# Mutating a minibinder against a RelE/StbE toxin

The target is a type II toxin-antitoxin system mRNA interferase toxin of the RelE/StbE family, from the Parcubacteria group.

Target sequence: MRISRIYYTKHFNRAYKKFSKDIQQQVRDREALFLADCFDSRLETHKLGGKLKGFWVFSITRKYRILFVFEDNKEVTFLDIDDHDLYR

Starting binder sequence: MSKLLLKFLRRYAHLSENGNKKEFQKFIRALAKKAEKKNPELAKQFEDLAKELKGMNKEEFAKGFKAFFKIIFDLLSDLDDDDDDDFELEQ

The predicted pose of the binder on its target:
């Protein structure tokens, strides 16, 4: 599914700025894949269950994921980027 | 992500599925209480939001529920998470 627009929360921007330039570049590379097809298999995009039902993640690295929600009109909002263990 | 934001996300997921206006107002008032000592301006913003919710009918609330999520998420991102033991969202 192609994504038409990404919105960024203040918290996401703060979290992003704390990462190294290498990780930031990987975010940009993965974001390009996400815009073209948010379900690209390389992203391992999946819906969270249980207490975080309604939220989604995709992979930046083996350690880091982006937490997001779908909006209307094929738009999304990025909420956080952090270690995948935090979203369990 | 802070423990406060994570608790908020979990509470929002619950309220989206099972909550109503009264439960959401109770939640907002709890956030105002949490903020009162450390950030009185933020506590005032949560109190004003609770008042706004009180004036909404069911249709207005349904339309605004997602918008309240983003407003609260951004406001909470400014709070210190060191006091998460003092912040219990009443059921």
């Amino acid at each position: 599914m192609r994504i038409s627009r990404i919105y960024y929360t203040k918290h996401f921007n703060r979290a992003y700025k704390k990462f190294s330039k290498d990780i930031q570049q990987q975010v940009r590379d993965r974001e390009a894949l996400f815009l073209a097809d948010c379900f690209d298999s390389r992203l391992e995009t999946h819906k969270l269950g249980g207490k975080l039902k309604g939220f989604w993640v995709f992979s930046i690295t083996r350690k880091y994921r982006i937490l997001f929600v779908f909006e209307d009109n094929k738009e999304v909002t990025f909420l956080d980027i952090d270690d995948h263990d935090l979203y369990r | 992500m802070s423990k406060l934001l994570l608790k908020f996300l979990r509470r929002y997921a619950h309220l989206s599925e099972n909550g109503n206006k009264k439960e959401f107002q109770k939640f907002i008032r709890a956030l105002a209480k949490k903020a009162e000592k450390k950030n009185p301006e933020l506590a005032k913003q949560f109190e004003d939001l609770a008042k706004e919710l009180k004036g909404m009918n069911k249709e207005e609330f349904a339309k605004g529920f997602k918008a309240f999520f983003k407003i609260i998420f951004d406001l909470l991102s400014d709070l210190d998470d060191d006091d998460d033991d003092d912040f219990e969202l009443e059921q």

All structures and outcomes here are computed predictions, not experimental measurements.

## 1. Leu9Arg and Glu17Ser

The template, meaning the best binder so far, is initially the starting sequence. In its helix 1, Leu9 rests against target Phe55 and Glu17 forms a salt bridge with target Lys53.

The mutant scores far below the template and cannot be reliably placed on the target. Putting a charge into a hydrophobic contact and removing an ion pair could both contribute.

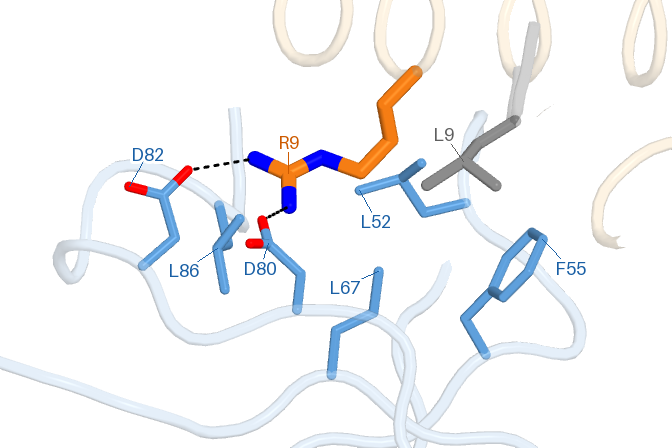
Leu9Arg near target Leu52, Phe55 and Leu67, with the old side chain gray, the new one orange and target residues blue. Only one of the repeated predictions is pictured each time, with dashes for its possible hydrogen bonds; the text goes by what most predictions agree on, which may be fewer bonds.

## 2. Tyr12Glu and Ala13Arg

Further along helix 1, Tyr12 grazes target Phe55 and Ala13 contacts target Leu52.

The modelled interface deteriorates. Glu12 remains peripheral, while Arg13 lies against target Lys53, which loses its salt bridge to binder Glu17. Repulsion between the positive side chains is a plausible cause.

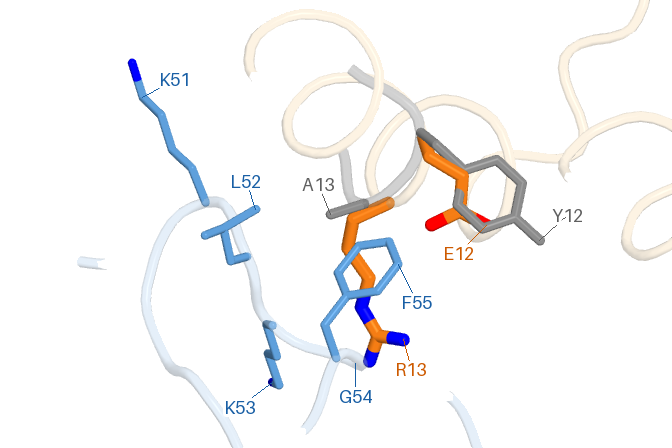
Ala13Arg and Tyr12Glu beside target Leu52, Lys53 and Phe55.

## 3. Leu5Trp and Ser77Asp

Leu5 in helix 1 and Ser77 in helix 4 both touch target His11. Ser77 also hydrogen-bonds through its backbone to target Arg14.

The pair is predicted to impair binding. Yet Trp5 reaches target Asp80 and Leu86, and Asp77 adds hydrogen bonds to His11 and a salt bridge to Arg14. Binder Met1 loses its hold on target Asp80 and Asp82, perhaps displaced by the bulky tryptophan.

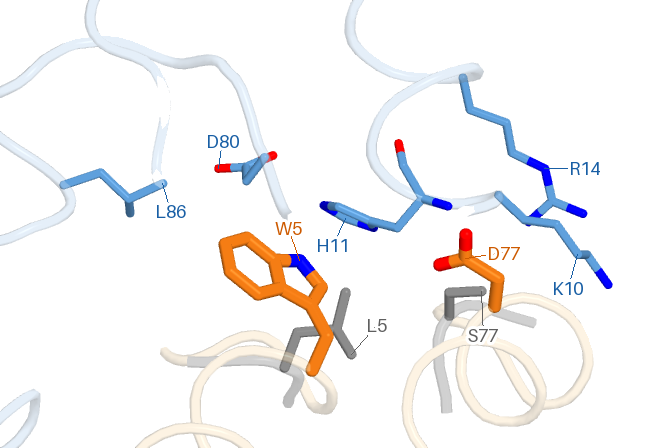
Ser77Asp and Leu5Trp with target His11, Arg14, Asp80 and Leu86.

## 4. Lys66Gly and Asp78Leu

In helix 4, Lys66 brushes target Asp72, and Asp78 forms salt bridges with target Lys10 and Arg14.

This mutant scores below the template. Neither new residue keeps a stable contact. The lost ion pairs probably matter, and glycine may also loosen the helix.

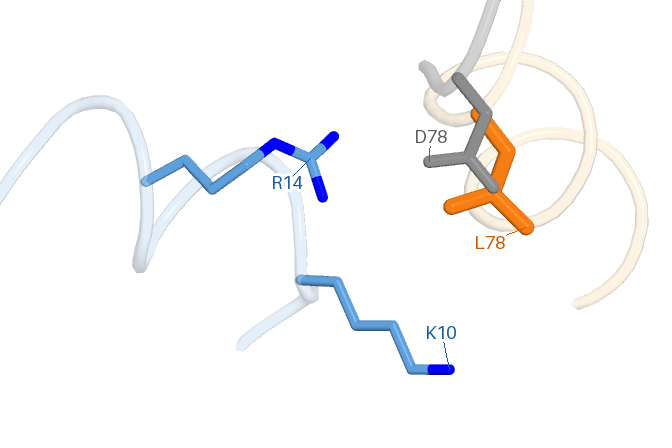
Asp78Leu opposite target Lys10 and Arg14.

## 5. Lys66Tyr, Phe69Trp and Phe73Thr

Lys66 is marginal here, but Phe69 covers target Phe55 and Leu79, and Phe73 meets target Thr9, His11 and Leu79.

The mutations are predicted to be very harmful, leaving no dependable binding geometry. Enlarging one hydrophobic side chain while shrinking its neighbour may spoil the fit around Leu79.

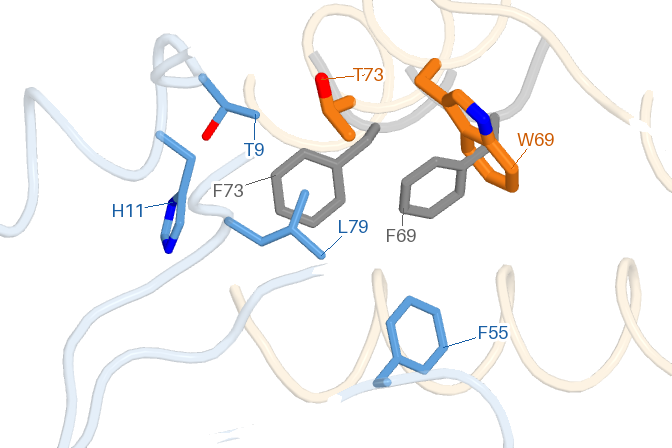
Phe69Trp and Phe73Thr, overlaid on the template's pose, with target Thr9, His11, Phe55 and Leu79.

## 6. Leu5Gln, Ala13Tyr and Lys70Tyr

Leu5 touches target His11, Ala13 touches target Leu52, and Lys70 in helix 4 pairs with target Glu71.

The modelled interface improves, and this mutant becomes the template. Gln5 hydrogen-bonds to His11 and Tyr13 leans on target Lys53. Tyr70 keeps a hydrogen bond to Glu71 while covering Val69, Thr77 and Leu79 on the target's strands. That added packing may outweigh the lost salt bridges of binder Lys70 and Glu17, though no single mutation can be credited.

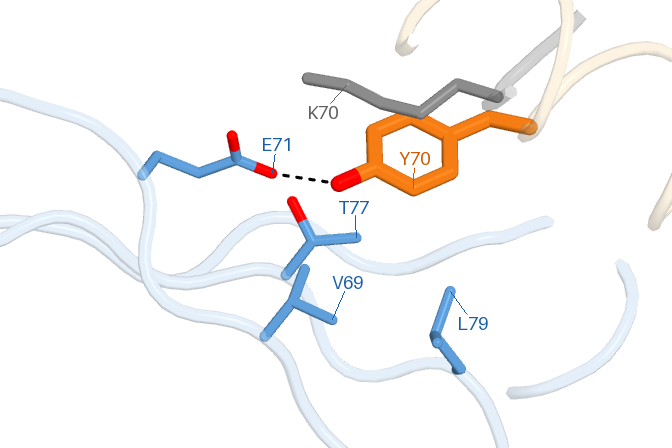
Lys70Tyr over target Val69, Glu71, Thr77 and Leu79.

## 7. Gln5Asn, Leu6Phe and Lys66Gln

Gln5 hydrogen-bonds to target His11, and Leu6 skims target Leu86. Lys66 now bonds to the backbone of target Phe70 and forms a salt bridge with target Glu71.

The mutant scores well below the template. The shorter Asn5 hardly reaches His11, Phe6 contacts target Leu52, and Gln66 retains only a hydrogen bond to Glu71. Weaker polar anchoring may be responsible, along with binder Arg10 now sitting near the like charge of target Lys51.

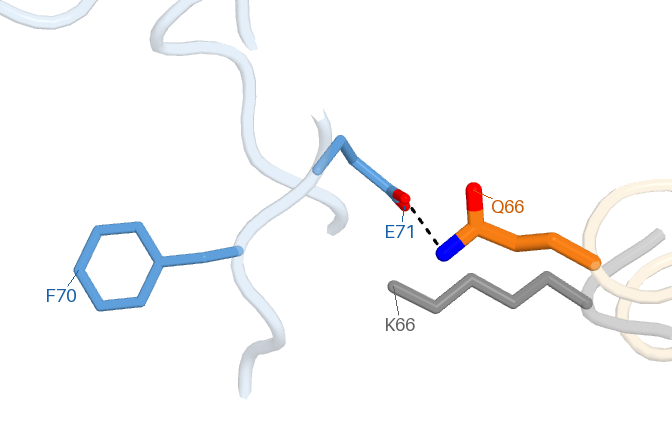
Lys66Gln beside target Phe70 and Glu71.

## 8. Arg10Glu and Phe69Met

Arg10 in helix 1 lies along target Lys51 and Leu52 and hydrogen-bonds to the backbone of target Arg88. Phe69 has no persistent contact in this template.

The pair is predicted to improve binding and is carried forward. Glu10 keeps the packing against Lys51 and Leu52, and Met69 reaches target Phe55. An acid probably suits this lysine-rich loop, even without a salt bridge, and flexible methionine may settle more easily than a ring.

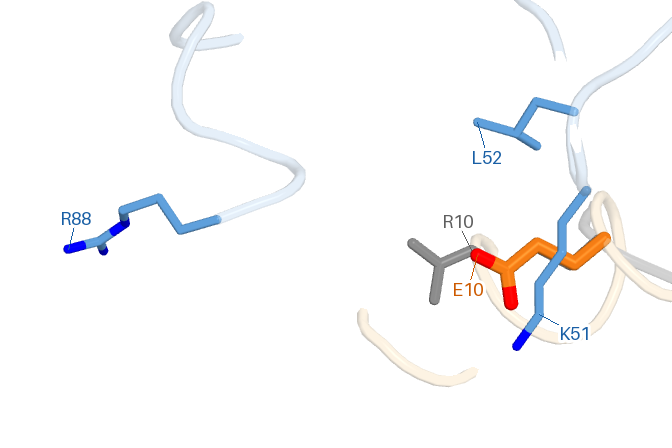
Arg10Glu with target Lys51, Leu52 and Arg88.

## 9. Leu6Pro and Glu10Lys

Leu6 and Glu10 both contact target Leu52, and Glu10 also touches target Lys51.

The modelled interface deteriorates sharply, with no trustworthy placement of the binder. Proline lacks the amide hydrogen that a helix needs, and lysine brings positive charge back toward Lys51. Either could be damaging.

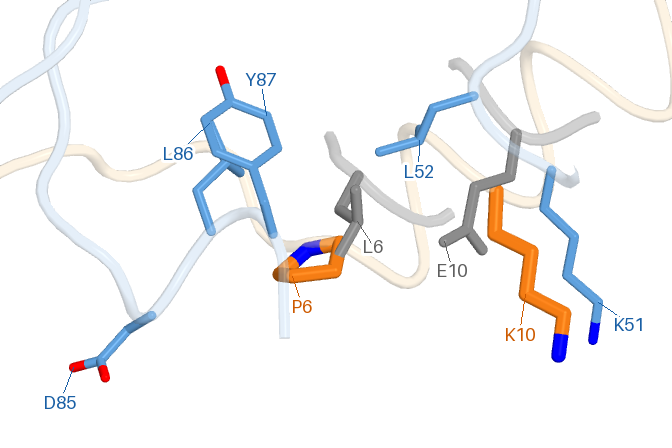
Glu10Lys and Leu6Pro near target Lys51, Leu52 and Leu86.

## 10. Glu10Lys and Asp74Asn

Glu10 sits against target Lys51 and Leu52. Asp74 in helix 4 touches target Thr9 and Lys10 and accepts backbone hydrogen bonds from target Lys10 and His11.

This mutant falls far below the template in score. Apart from Thr9, the contacts survive, so they explain little. Charge may be the reason, since both mutations remove an acid facing a target lysine.

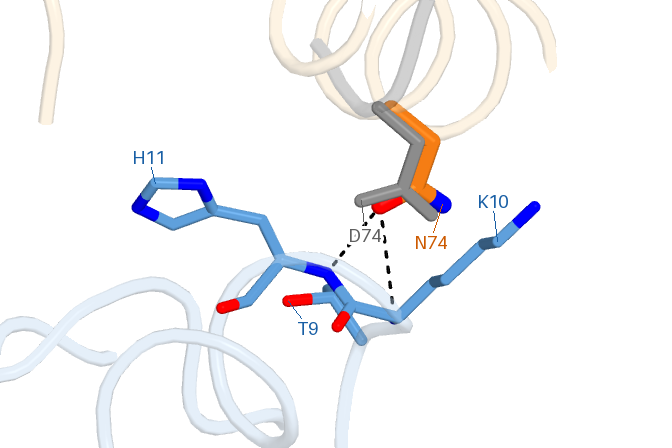
Asp74Asn against target Thr9, Lys10 and His11.

## 11. Met1Tyr, Glu10Trp and Tyr12Met

Met1, ahead of helix 1, hydrogen-bonds through its backbone to target Asp80 and Asp82 and nestles against target Leu86 and Tyr87. Glu10 contacts target Lys51 and Leu52, and Tyr12 contacts target Phe55.

These mutations are predicted to impair binding severely. The binder's position becomes uncertain, so crowding by the two new rings is only a guess.

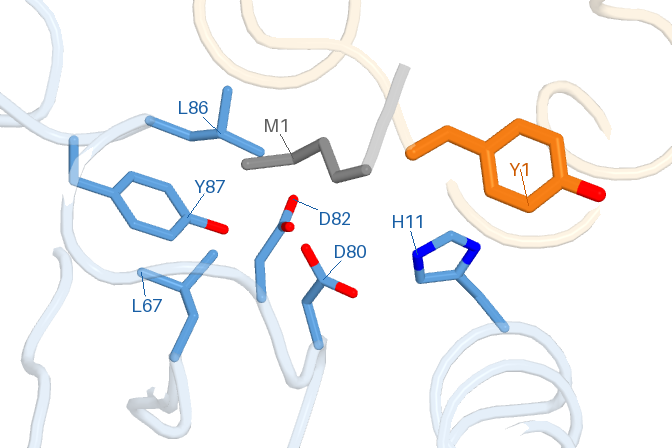
Met1Tyr among target Asp80, Asp82, Leu86 and Tyr87.

## 12. Glu10Arg, Met69Tyr and Asp74Asn

Glu10 meets target Lys51 and Leu52, Met69 meets target Phe55, and Asp74 bonds to the backbone of target Lys10 and His11.

The modelled interface deteriorates greatly. Arg10 and Tyr69 keep the same partners, but Asn74 loses the bond to His11. As in mutant 10, position 10 turns positive and position 74 neutral, again suggesting an electrostatic cost without showing which site matters more.

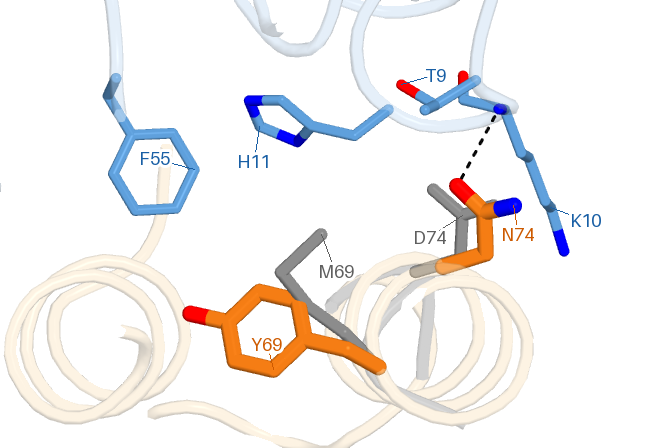
Asp74Asn and Met69Tyr with target Thr9, Lys10, His11 and Phe55.

## 13. Leu9Ile and Tyr70Phe

Leu9 contacts target Phe55. Tyr70 lies over target Thr77 and Leu79 and hydrogen-bonds to target Glu71.

Though conservative, the pair is predicted to be very harmful. Ile9 adds a contact with target Leu52, and Phe70 keeps the packing but has no hydroxyl for Glu71. That missing bond may be costly, as may isoleucine's branching close to the helix backbone.

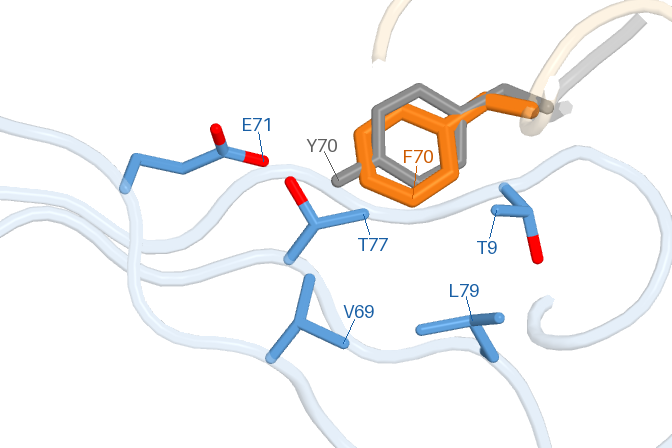
Tyr70Phe over target Val69, Glu71, Thr77 and Leu79.

## 14. Tyr13Ser and Ser77Asp

Tyr13 leans on target Lys53, while Ser77 hydrogen-bonds to target His11 and Arg14.

The mutant scores above the template and replaces it. Ser13 hydrogen-bonds to the backbone of Lys53, Asp77 holds His11 without contacting Arg14, and binder Met69 extends to target Leu79. The small serine may let helix 1 fit the loop more closely. Asp77 also appeared in mutant 3, so its effect may depend on context, or Trp5 may have caused that decline.

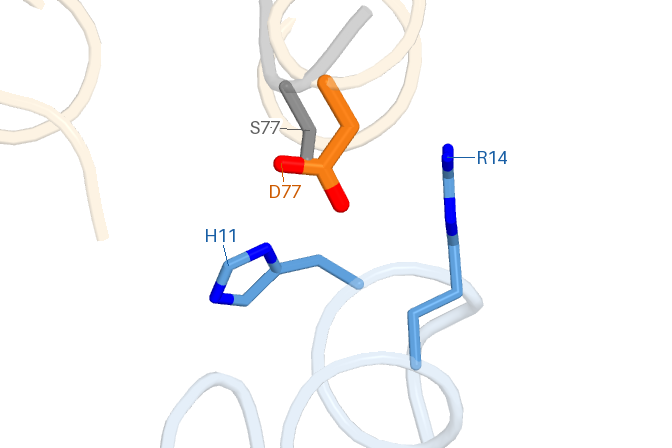
Ser77Asp near target His11 and Arg14.

## 15. Met56Asn and Ala67Arg

Neither Met56, in a binder loop, nor Ala67, in helix 4, makes lasting contact with the target.

The mutations are predicted to be strongly harmful, and no reliable complex emerges. Contacts cannot explain this, but the binder's own fold may be disturbed.

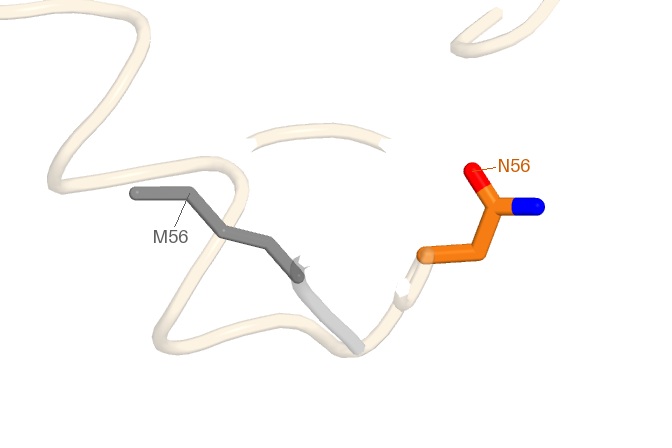
Met56Asn, overlaid on the template's pose, with no target residue close enough to draw.

## 16. Leu9Met and Gln91Lys

Leu9 now touches target Phe55 and Leu79, while the C-terminal Gln91 has no steady partner.

The mutant scores below the template. Lys91 stays unengaged, and Met9 contacts target Leu52, Phe55 and Leu67. Both Met9 and binder Met69 lose Leu79, which suggests that leucine fits this patch better.

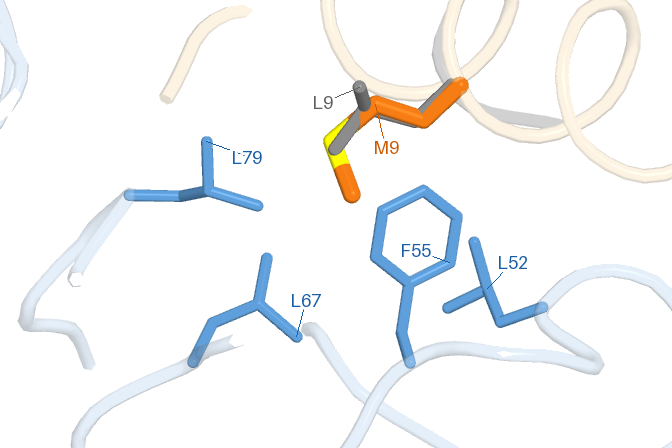
Leu9Met among target Leu52, Phe55, Leu67 and Leu79.

## What this target wants

Mutant 14 is the best design and scores far above the start, with a confidently predicted interface. Relative to the start, it carries Leu5Gln, Arg10Glu, Ala13Ser, Phe69Met, Lys70Tyr and Ser77Asp.

Final binder sequence: MSKLQLKFLERYSHLSENGNKKEFQKFIRALAKKAEKKNPELAKQFEDLAKELKGMNKEEFAKGFKAFMYIIFDLLDDLDDDDDDDFELEQ

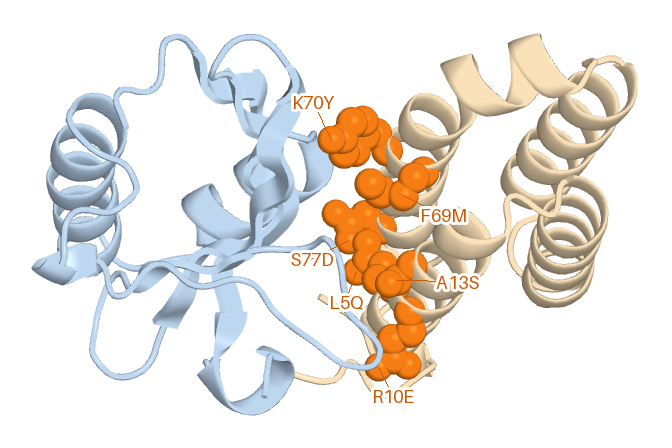
The final complex, with the target pale blue, the binder pale orange and side chains that differ from the start as orange spheres.

The predictions favor a hydrophobic centre, with binder Leu9, Tyr12, Met69 and Phe73 covering target Phe55 and Leu79 between them, and Leu6 on target Leu52. At the edge, binder Tyr70 supplies both a ring and a hydroxyl, and shares target Glu71 with binder Lys66. Binder Met1 holds the region around target Asp80 and Asp82.

Facing the target's basic patches, the predictions favor acidic or small polar residues: Glu10, Ser13 and Glu17 along target Lys51 to Lys53, and Asp74 and Asp77 at target Lys10 and His11.

Since mutations always came in groups, the warnings are inferences. The predictions argue against introducing positive charge at binder positions 10 and 13, neutralizing Asp74, replacing Leu9, removing the Tyr70 hydroxyl, putting proline in helix 1, or assuming that residues away from the interface are free to change.